Scientist: The target is ribonuclease H from Prevotellaceae: MSQLVNPPTYRNDTVLPLPPEVRCPSWAVDAACSGNPGPMEYQCIDLQTGEQVFHFGPVMGTNNIGEFLAIVHALALMEKQGIKDKVIYSDSYNAILWVNKKRCKTTLVRNAGTEQLHQVIARAEHWLRTHKITTPIIKWETKKWGEIPADFGRK

The starting antibody Fv is: VH: QVQLVQSGAEVKKPGASVKVSCKASGYTFTKYQMNWVRQAPRQGLEWMGMINPKGGSTRYAQKFKDRVTMTRDTSTSTVYMELSSLRSEDTAVYYCARTFRTPDGYQGFDYWGQGTLVTVSS VL: DIVMTQTPLSLSVTPGQPASISCRSSESLLDFHGLNSLYWYLHKPGQPPQLLIYLVSNRYSGVPDRFSGSGSGTDFTLKISRVEAEDVGVYYCMQKDLPPYTFGGGTKVEIK

Here is the predicted structure of the unmutated complex.
Amino acid sequence: MSQLVNPPTYRNDTVLPLPPEVRCPSWAVDAACSGNPGPMEYQCIDLQTGEQVFHFGPVMGTNNIGEFLAIVHALALMEKQGIKDKVIYSDSYNAILWVNKKRCKTTLVRNAGTEQLHQVIARAEHWLRTHKITTPIIKWETKKWGEIPADFGRK
Amino acid sequence: QVQLVQSGAEVKKPGASVKVSCKASGYTFTKYQMNWVRQAPRQGLEWMGMINPKGGSTRYAQKFKDRVTMTRDTSTSTVYMELSSLRSEDTAVYYCARTFRTPDGYQGFDYWGQGTLVTVSS
Amino acid sequence: DIVMTQTPLSLSVTPGQPASISCRSSESLLDFHGLNSLYWYLHKPGQPPQLLIYLVSNRYSGVPDRFSGSGSGTDFTLKISRVEAEDVGVYYCMQKDLPPYTFGGGTKVEIK
Repeated sequence: MSQLVNPPTYRNDTVLPLPPEVRCPSWAVDAACSGNPGPMEYQCIDLQTGEQVFHFGPVMGTNNIGEFLAIVHALALMEKQGIKDKVIYSDSYNAILWVNKKRCKTTLVRNAGTEQLHQVIARAEHWLRTHKITTPIIKWETKKWGEIPADFGRK
Repeated sequence: QVQLVQSGAEVKKPGASVKVSCKASGYTFTKYQMNWVRQAPRQGLEWMGMINPKGGSTRYAQKFKDRVTMTRDTSTSTVYMELSSLRSEDTAVYYCARTFRTPDGYQGFDYWGQGTLVTVSS
Repeated sequence: DIVMTQTPLSLSVTPGQPASISCRSSESLLDFHGLNSLYWYLHKPGQPPQLLIYLVSNRYSGVPDRFSGSGSGTDFTLKISRVEAEDVGVYYCMQKDLPPYTFGGGTKVEIK
């Protein structure tokens, strides 16, 4: 039986249906938040194995804060586990910029209800300032590759 | 009322496989991860791995990675743990345990199944 | 792997007396968010384990206030202010900071 014309091209070094442009081994991070501010959560998916590497939340926050924290959490976990051969994907241009500048430029009001989250942000910023970051952080190209695999599937 | 009901005790020979089930009720099955923890006789508790019932992704302790497979059936709200190449030291009570989400965004285990004794003897 | 070490291995307690159980981790459990991912479980005879304390010091729903937890970093303590007959069993600490998630070796609490 002959093959159908031009079967789909997928990588064979991952369990996920990923295009060949996507680097492996790698982790993808994403955040979701219902409202601004609202319940925010984030997760990390290993793009080679499909495994959820971590999940955090929900806690009151914003999507941009979650995207930022997700990247720093991945960096800190890679450091703690001695992982040197993976890259990180995020679909958030702002979060990648904030990590590169080592500053979360949130406009979230600081009050008694958000104080704990602001302390977490400060810890993440401190971590970025005190560690050498050699891990590539790469923008996920949603228009070319579809939704980032760490996506929560919410609108 | 959250309830996790496991399959019954099993006796196996070395080299065989065992598949233990854990049926969940009283909550939305796909919203909580399920863990497997075992306890060998006169030993402490040992985490084996977990499964996210939404999508079926897993994470295994390195010690078991080559021998354990966790699956789920969302239509019956049931998770399964299969352990292959059984040895006498795999004799243990096997528990499923549901992930608990803390108010701080963390995850522990709150509800556990009744346990399934698996005996491996030659 | 993070090794969790509990002491003592067993306690024999007169009803109404306090009890204290120590748990030490081989690495700090203080994580990126500034909390310690440390949990306490009670495994009573003939029952599955039950959650007592989450994140070092927070009592799970329905747990009596005679149970309290404390500590940070690598050193953690579970205290029972007045041991009752229903408190008999094996107590375990567990870390959920880094996989594989690991338990202490357990502390058996008995009534004498």

All structures and outcomes here are unverified predictions from a structural model, not measurements.

The first mutant has phenylalanine in place of L:His33, in CDR-L1 (H: and L: mark the heavy and light chains, target residues have no prefix, and each chain is numbered sequentially). In the model, does this tighten or loosen the complex?

Colleague: It loosens the modelled complex greatly. L:His33 hydrogen-bonds to Tyr42 while resting against Phe56 and Val120. Phenylalanine keeps a flat ring but lacks the nitrogens needed for that bond, which may be the trouble. The mutant has no reliable placement on the target, and the starting design remains the current lead.

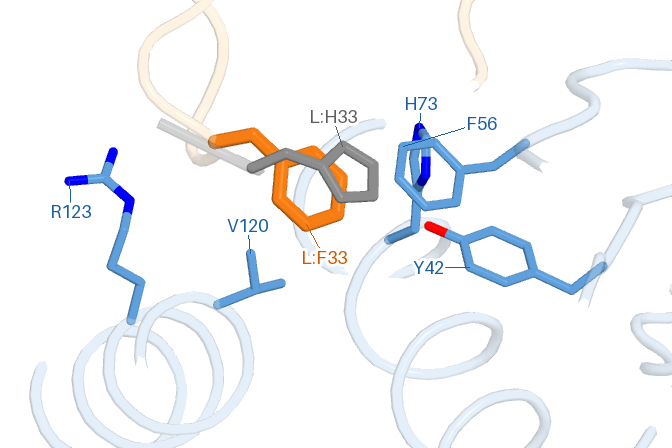
Phenylalanine in place of L:His33, with the old side chain gray, the new one orange, and target residues including Tyr42, Phe56 and Val120 blue. Each close-up shows one of several predicted models, with close polar atoms joined by dashes; the text counts only contacts that most of the models share.

Scientist: Characterise the outcome of asparagine in place of the adjacent L:Gly34.

Colleague: Predicted binding is severely impaired. The glycine just grazes Arg123, and with asparagine the pose becomes uncertain. CDR-L1 may lack room for a side chain here, or need a backbone shape that glycine adopts most easily.

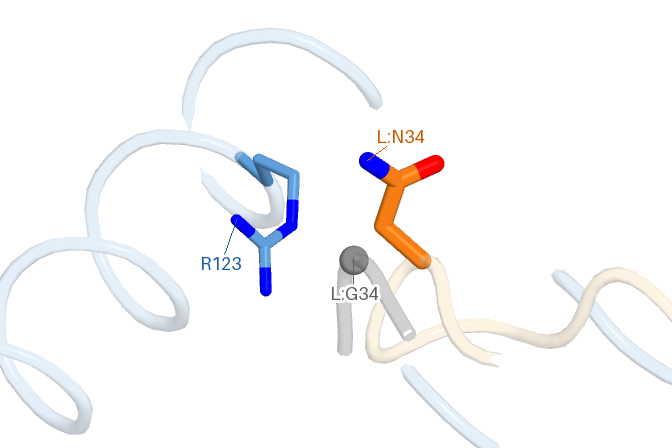
Asparagine in place of L:Gly34, shown with Arg123.

Scientist: Does valine in place of L:Leu30, in the same loop, weaken binding?

Colleague: No, it is predicted to strengthen it greatly, and this mutant becomes the current lead. Leucine brushes Lys80 and Arg123, whereas valine brushes only Arg123. Elsewhere, H:Arg59 gains a hydrogen bond to the backbone of Gln52. The local contacts hardly explain so large a gain, though the shorter, beta-branched side chain might let the loop seat differently.

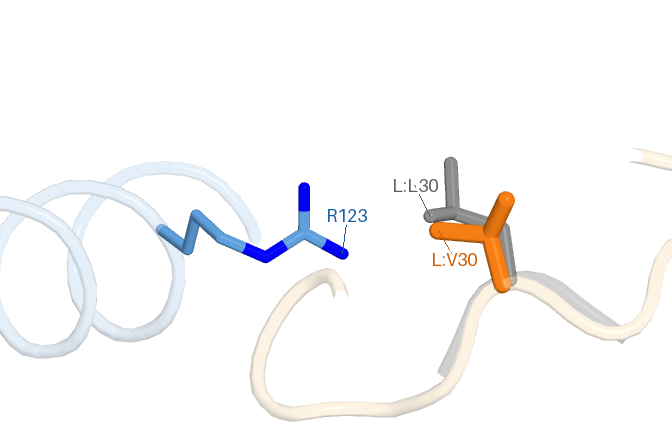
Valine in place of L:Leu30, shown with Arg123.

Scientist: Will the target be bound less tightly with glycine in place of H:Ser57, in CDR-H2?

Colleague: Yes, much less tightly in the prediction, so serine stays. It makes only a glancing contact with Gly50, and glycine makes no lasting contact at all. That small loss seems insufficient as a cause. Perhaps glycine makes the loop too flexible near H:Arg59, which forms a salt bridge with Glu51.

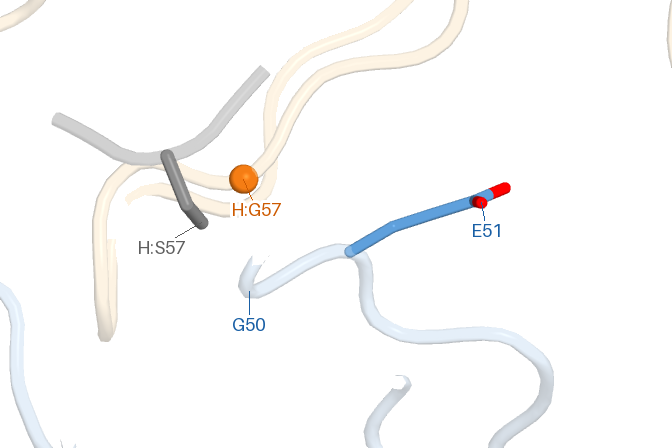
Glycine in place of H:Ser57, shown with Gly50 and Glu51.

Scientist: Does leucine in place of H:Gly55, also in CDR-H2, tighten or loosen the complex?

Colleague: Neither; the modelled complex is about as tight as the current lead's. Glycine has no persistent target contact, and leucine only skims Ile45, probably burying too little surface to matter. The change is not kept.

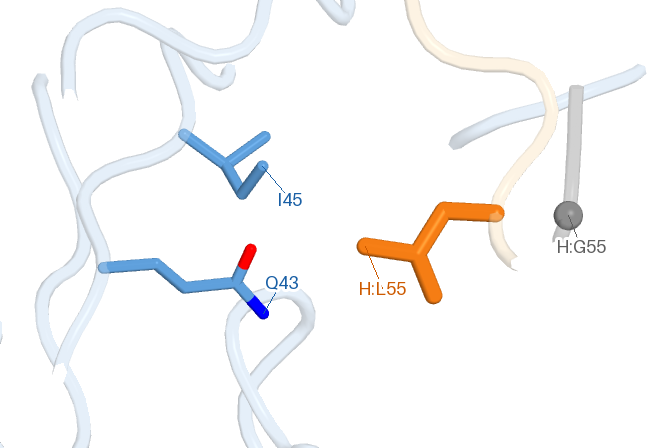
Leucine in place of H:Gly55, shown with Gln43 and Ile45, with the old binder laid onto the new pose.

Scientist: How would you characterise tyrosine in place of H:Gly105, in CDR-H3?

Colleague: Computed binding is badly impaired, so the change is dropped. The glycine forms a backbone-to-backbone hydrogen bond with Gly57, in a target loop. The mutant has no dependable pose from which to read new contacts, but tyrosine's broad, rigid ring may fit poorly where the chains come so close.

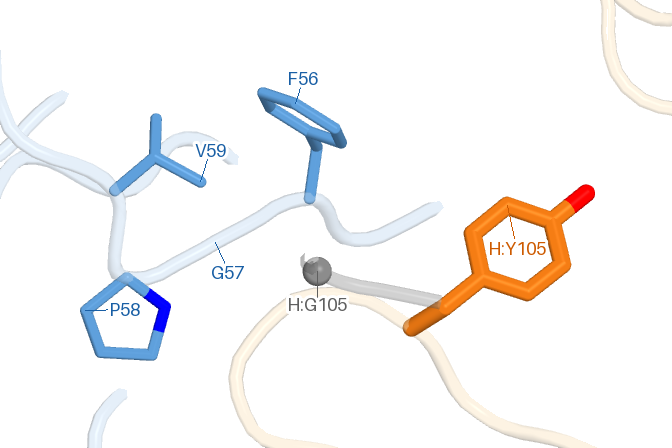
Tyrosine in place of H:Gly105, shown with Phe56, Gly57, Pro58 and Val59.

Scientist: Back in CDR-L1, does serine in place of L:Phe32 weaken binding?

Colleague: Yes, predicted binding falls sharply. The phenylalanine lies against Leu69, Val72, His73, Ala76 and Ala124, a largely nonpolar patch on the target's helices, and its backbone hydrogen-bonds to Arg123. Small, polar serine presumably cannot cover that patch, and the mutant finds no convincing placement. Phenylalanine stays.

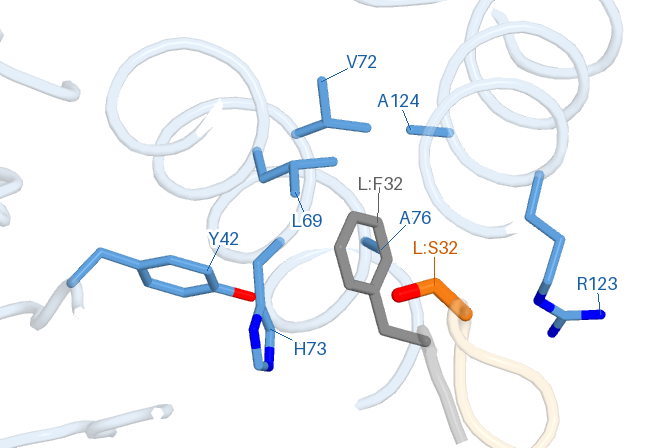
Serine in place of L:Phe32, with the mutant laid onto the earlier design's pose near Leu69, Val72, His73, Ala76, Arg123 and Ala124.

Scientist: Will the target be held less tightly with asparagine in place of L:His33?

Colleague: Yes, far less tightly, according to the model, and the pose is unreliable. Asparagine can form hydrogen bonds, but has no ring to lay against Phe56 and Val120. Together with the phenylalanine mutant, this suggests that the site needs both a ring and a polar partner for Tyr42.

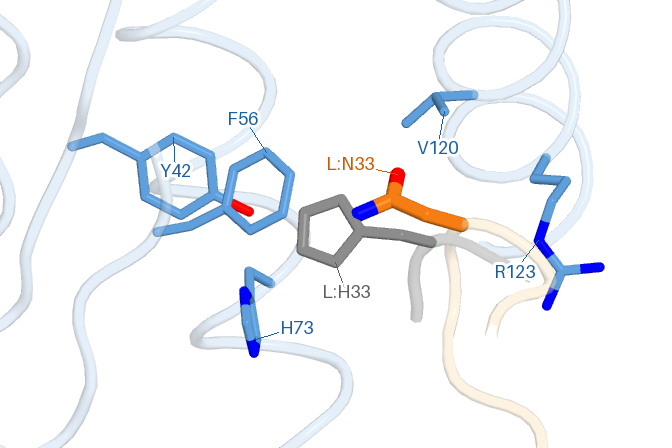
Asparagine in place of L:His33, with the mutant laid onto the earlier design's pose near Tyr42, Phe56 and Val120.

Scientist: Does isoleucine in place of H:Thr58, in CDR-H2, tighten or loosen the complex?

Colleague: Neither; predicted binding is essentially unchanged, and threonine stays. It grazes Glu51, while isoleucine keeps no steady contact. Both are beta-branched, and the threonine hydroxyl appears to contribute little.

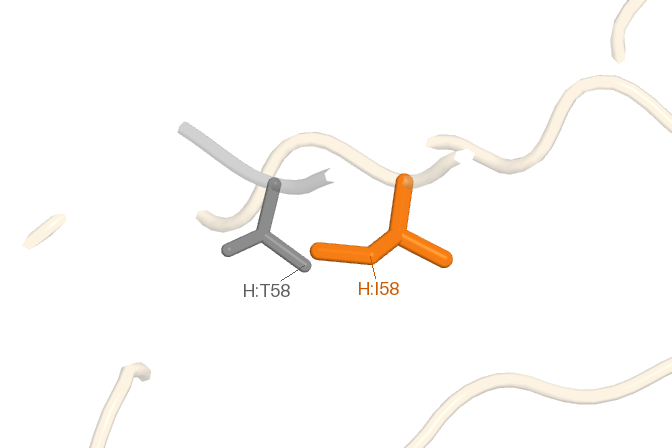
Isoleucine in place of H:Thr58, with no target residue close enough to be drawn.

Scientist: Characterise the outcome of aspartate in place of L:Gly34.

Colleague: Binding is expected to be greatly impaired. Glycine's light contact with Arg123 might suggest an opening for a salt bridge, but no trustworthy pose emerges with aspartate. Since neutral asparagine also fares badly, space or backbone shape is a likelier cause than charge.

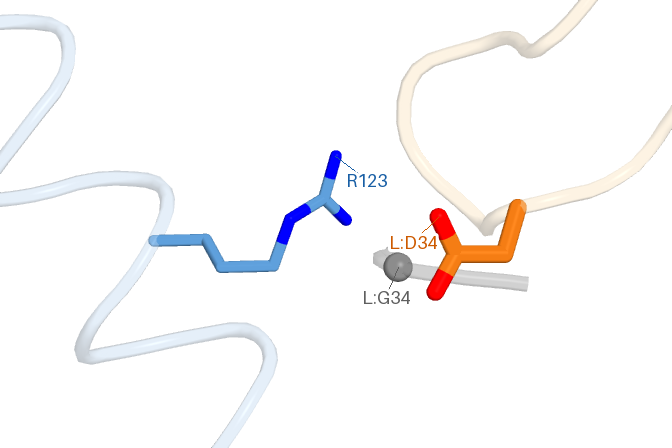
Aspartate in place of L:Gly34, shown with Arg123.

Scientist: Does tryptophan in place of L:His33 weaken binding?

Colleague: Yes, modelled binding is plainly weaker, though the loss is smaller than with phenylalanine or asparagine. Tryptophan keeps the hydrogen bond to Tyr42 and the contacts with Phe56 and Val120, and also presses against Tyr42, Val59, Leu69 and Leu117. Having both a ring and a polar nitrogen may soften the loss. The contacts do not explain why it still trails histidine, although its bulk could strain the fit. The current lead stands.

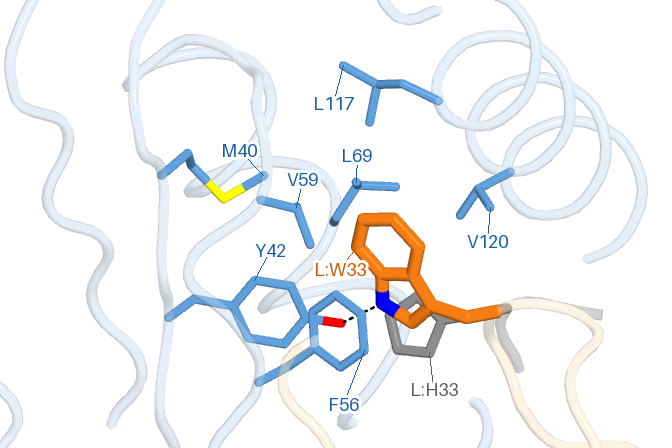
Tryptophan in place of L:His33, shown with Met40, Tyr42, Phe56, Val59, Leu69, Leu117 and Val120.

Scientist: Will the target be bound less tightly with tyrosine in place of H:Gln107, in CDR-H3?

Colleague: Yes, the predicted hold is much weaker, so glutamine stays. In the current lead it only brushes His55, yet with tyrosine the antibody cannot be placed with confidence. A light contact need not mean spare room, and the ring may crowd the target or its own loop.

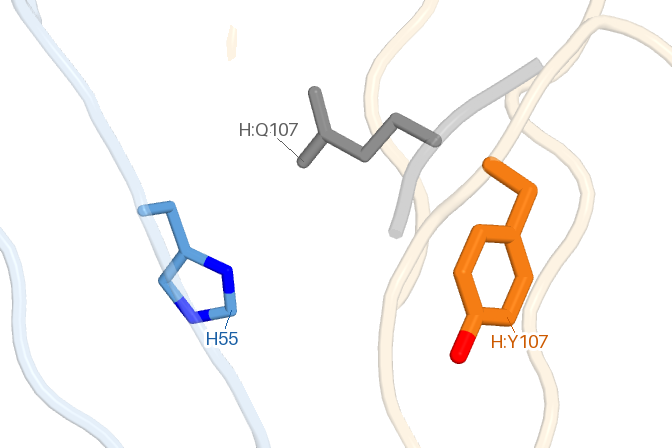
Tyrosine in place of H:Gln107, shown with His55.

Scientist: Does serine in place of H:Arg101, also in CDR-H3, tighten or loosen the complex?

Colleague: It tightens the modelled complex, and joins L:Val30 in the current lead. Arginine's salt bridge with Glu41 is lost, but serine hydrogen-bonds to the backbone of Gly57, and H:Gln107 now does so too. The small side chain may let CDR-H3 settle against that target loop, outweighing the lost charge pair.

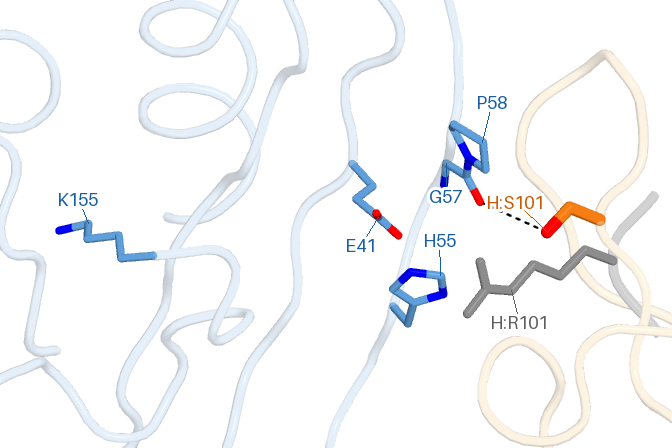
Serine in place of H:Arg101, shown with Glu41, His55, Gly57, Pro58 and Lys155.

Scientist: How would you characterise methionine in place of H:Gly105?

Colleague: Predicted binding improves, and the change is carried forward. Glycine's backbone bond with Gly57 gives way to side-chain packing against Phe56, Val59, Gln116, Leu117 and Val120. Elsewhere, H:Lys31 now meets Pro58, H:Gln33 rests against His55, and H:Lys54 forms a salt bridge with Glu41. In exchange, H:Tyr106 loses its packing with Phe56, and L:Phe32 with Ala124.

Flexible methionine can probably bend into this mostly hydrophobic patch between strand and helix in a way tyrosine cannot. However, the tyrosine mutant still has H:Arg101, so the comparison is imperfect.

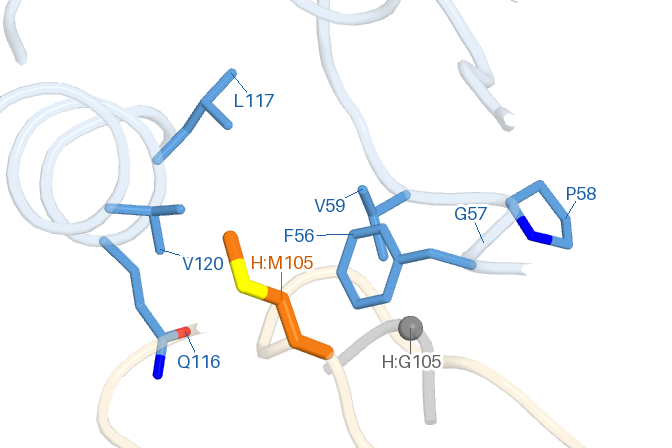
Methionine in place of H:Gly105, shown with Phe56, Gly57, Pro58, Val59, Gln116, Leu117 and Val120.

Scientist: Does methionine in place of the neighbouring H:Asp104 weaken binding?

Colleague: Yes, computed binding drops steeply, and aspartate stays. Its backbone hydrogen bond to Gln116 is replaced by methionine packing against Phe56 and Gln116. H:Tyr106 gains contact with His55 and L:Phe32 regains Ala124, but packing is lost between H:Lys31 and Pro58, H:Gln33 and His55, and H:Lys54 and Phe152. The new side chain may shift the heavy chain, costing more than it adds.

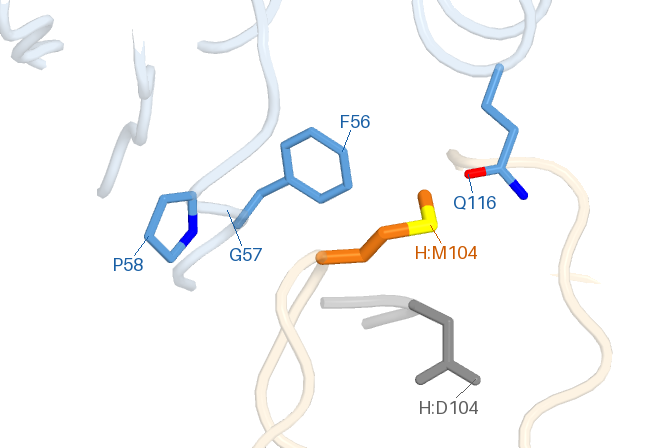
Methionine in place of H:Asp104, shown with Phe56, Gly57, Pro58 and Gln116, with the old binder laid onto the new pose.

Scientist: Which design ranks highest overall?

Colleague: The one combining L:Val30, H:Ser101 and H:Met105. It is predicted to bind far better than the start, with a confidently modelled interface. Its sequence is: VH: QVQLVQSGAEVKKPGASVKVSCKASGYTFTKYQMNWVRQAPRQGLEWMGMINPKGGSTRYAQKFKDRVTMTRDTSTSTVYMELSSLRSEDTAVYYCARTFSTPDMYQGFDYWGQGTLVTVSS VL: DIVMTQTPLSLSVTPGQPASISCRSSESLVDFHGLNSLYWYLHKPGQPPQLLIYLVSNRYSGVPDRFSGSGSGTDFTLKISRVEAEDVGVYYCMQKDLPPYTFGGGTKVEIK

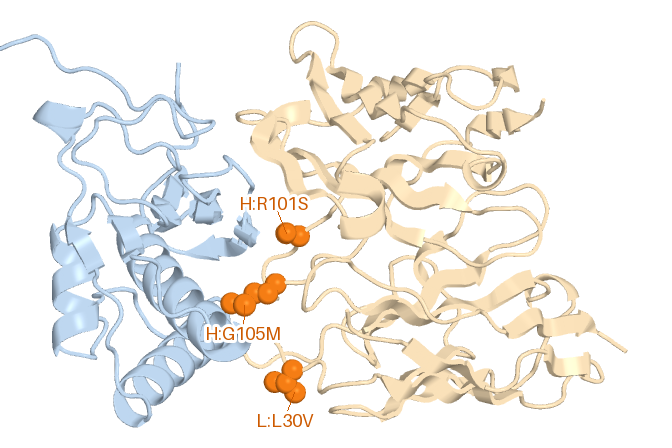
The whole final complex, with the target pale blue, the binder pale orange, and side chains that differ from the start as orange spheres.

Scientist: What does this target want from a binder?

Colleague: In CDR-L1, the predictions favor a hydrophobic ring, L:Phe32, against the helix bearing Val72, His73 and Ala76, and a compact hydrogen-bonding ring, L:His33, beside Tyr42. Flanking them, they prefer L:Val30 and L:Gly34, although neither makes much contact.

In CDR-H3, they favor small, polar H:Ser101 at the Gly57 backbone, flexible, nonpolar H:Met105 among Phe56, Val59, Leu117 and Val120, and keeping H:Asp104 by Gln116. Around these, H:Gln33 and H:Ser57 hydrogen-bond to Gln52, while opposite charges pair H:Lys54 with Glu41, H:Arg59 with Glu51, and L:Asp97 with Lys80. No mutant tests those pairs directly.

H:Gly55 and H:Thr58 tolerate the changes tried. The predictions argue against stripping the ring from L:Phe32, replacing L:His33 or L:Gly34, and putting glycine in place of H:Ser57, methionine in place of H:Asp104, or tyrosine in place of H:Gly105 or H:Gln107. They favor a side chain whose shape and polarity fit its site over one that simply touches more of the target.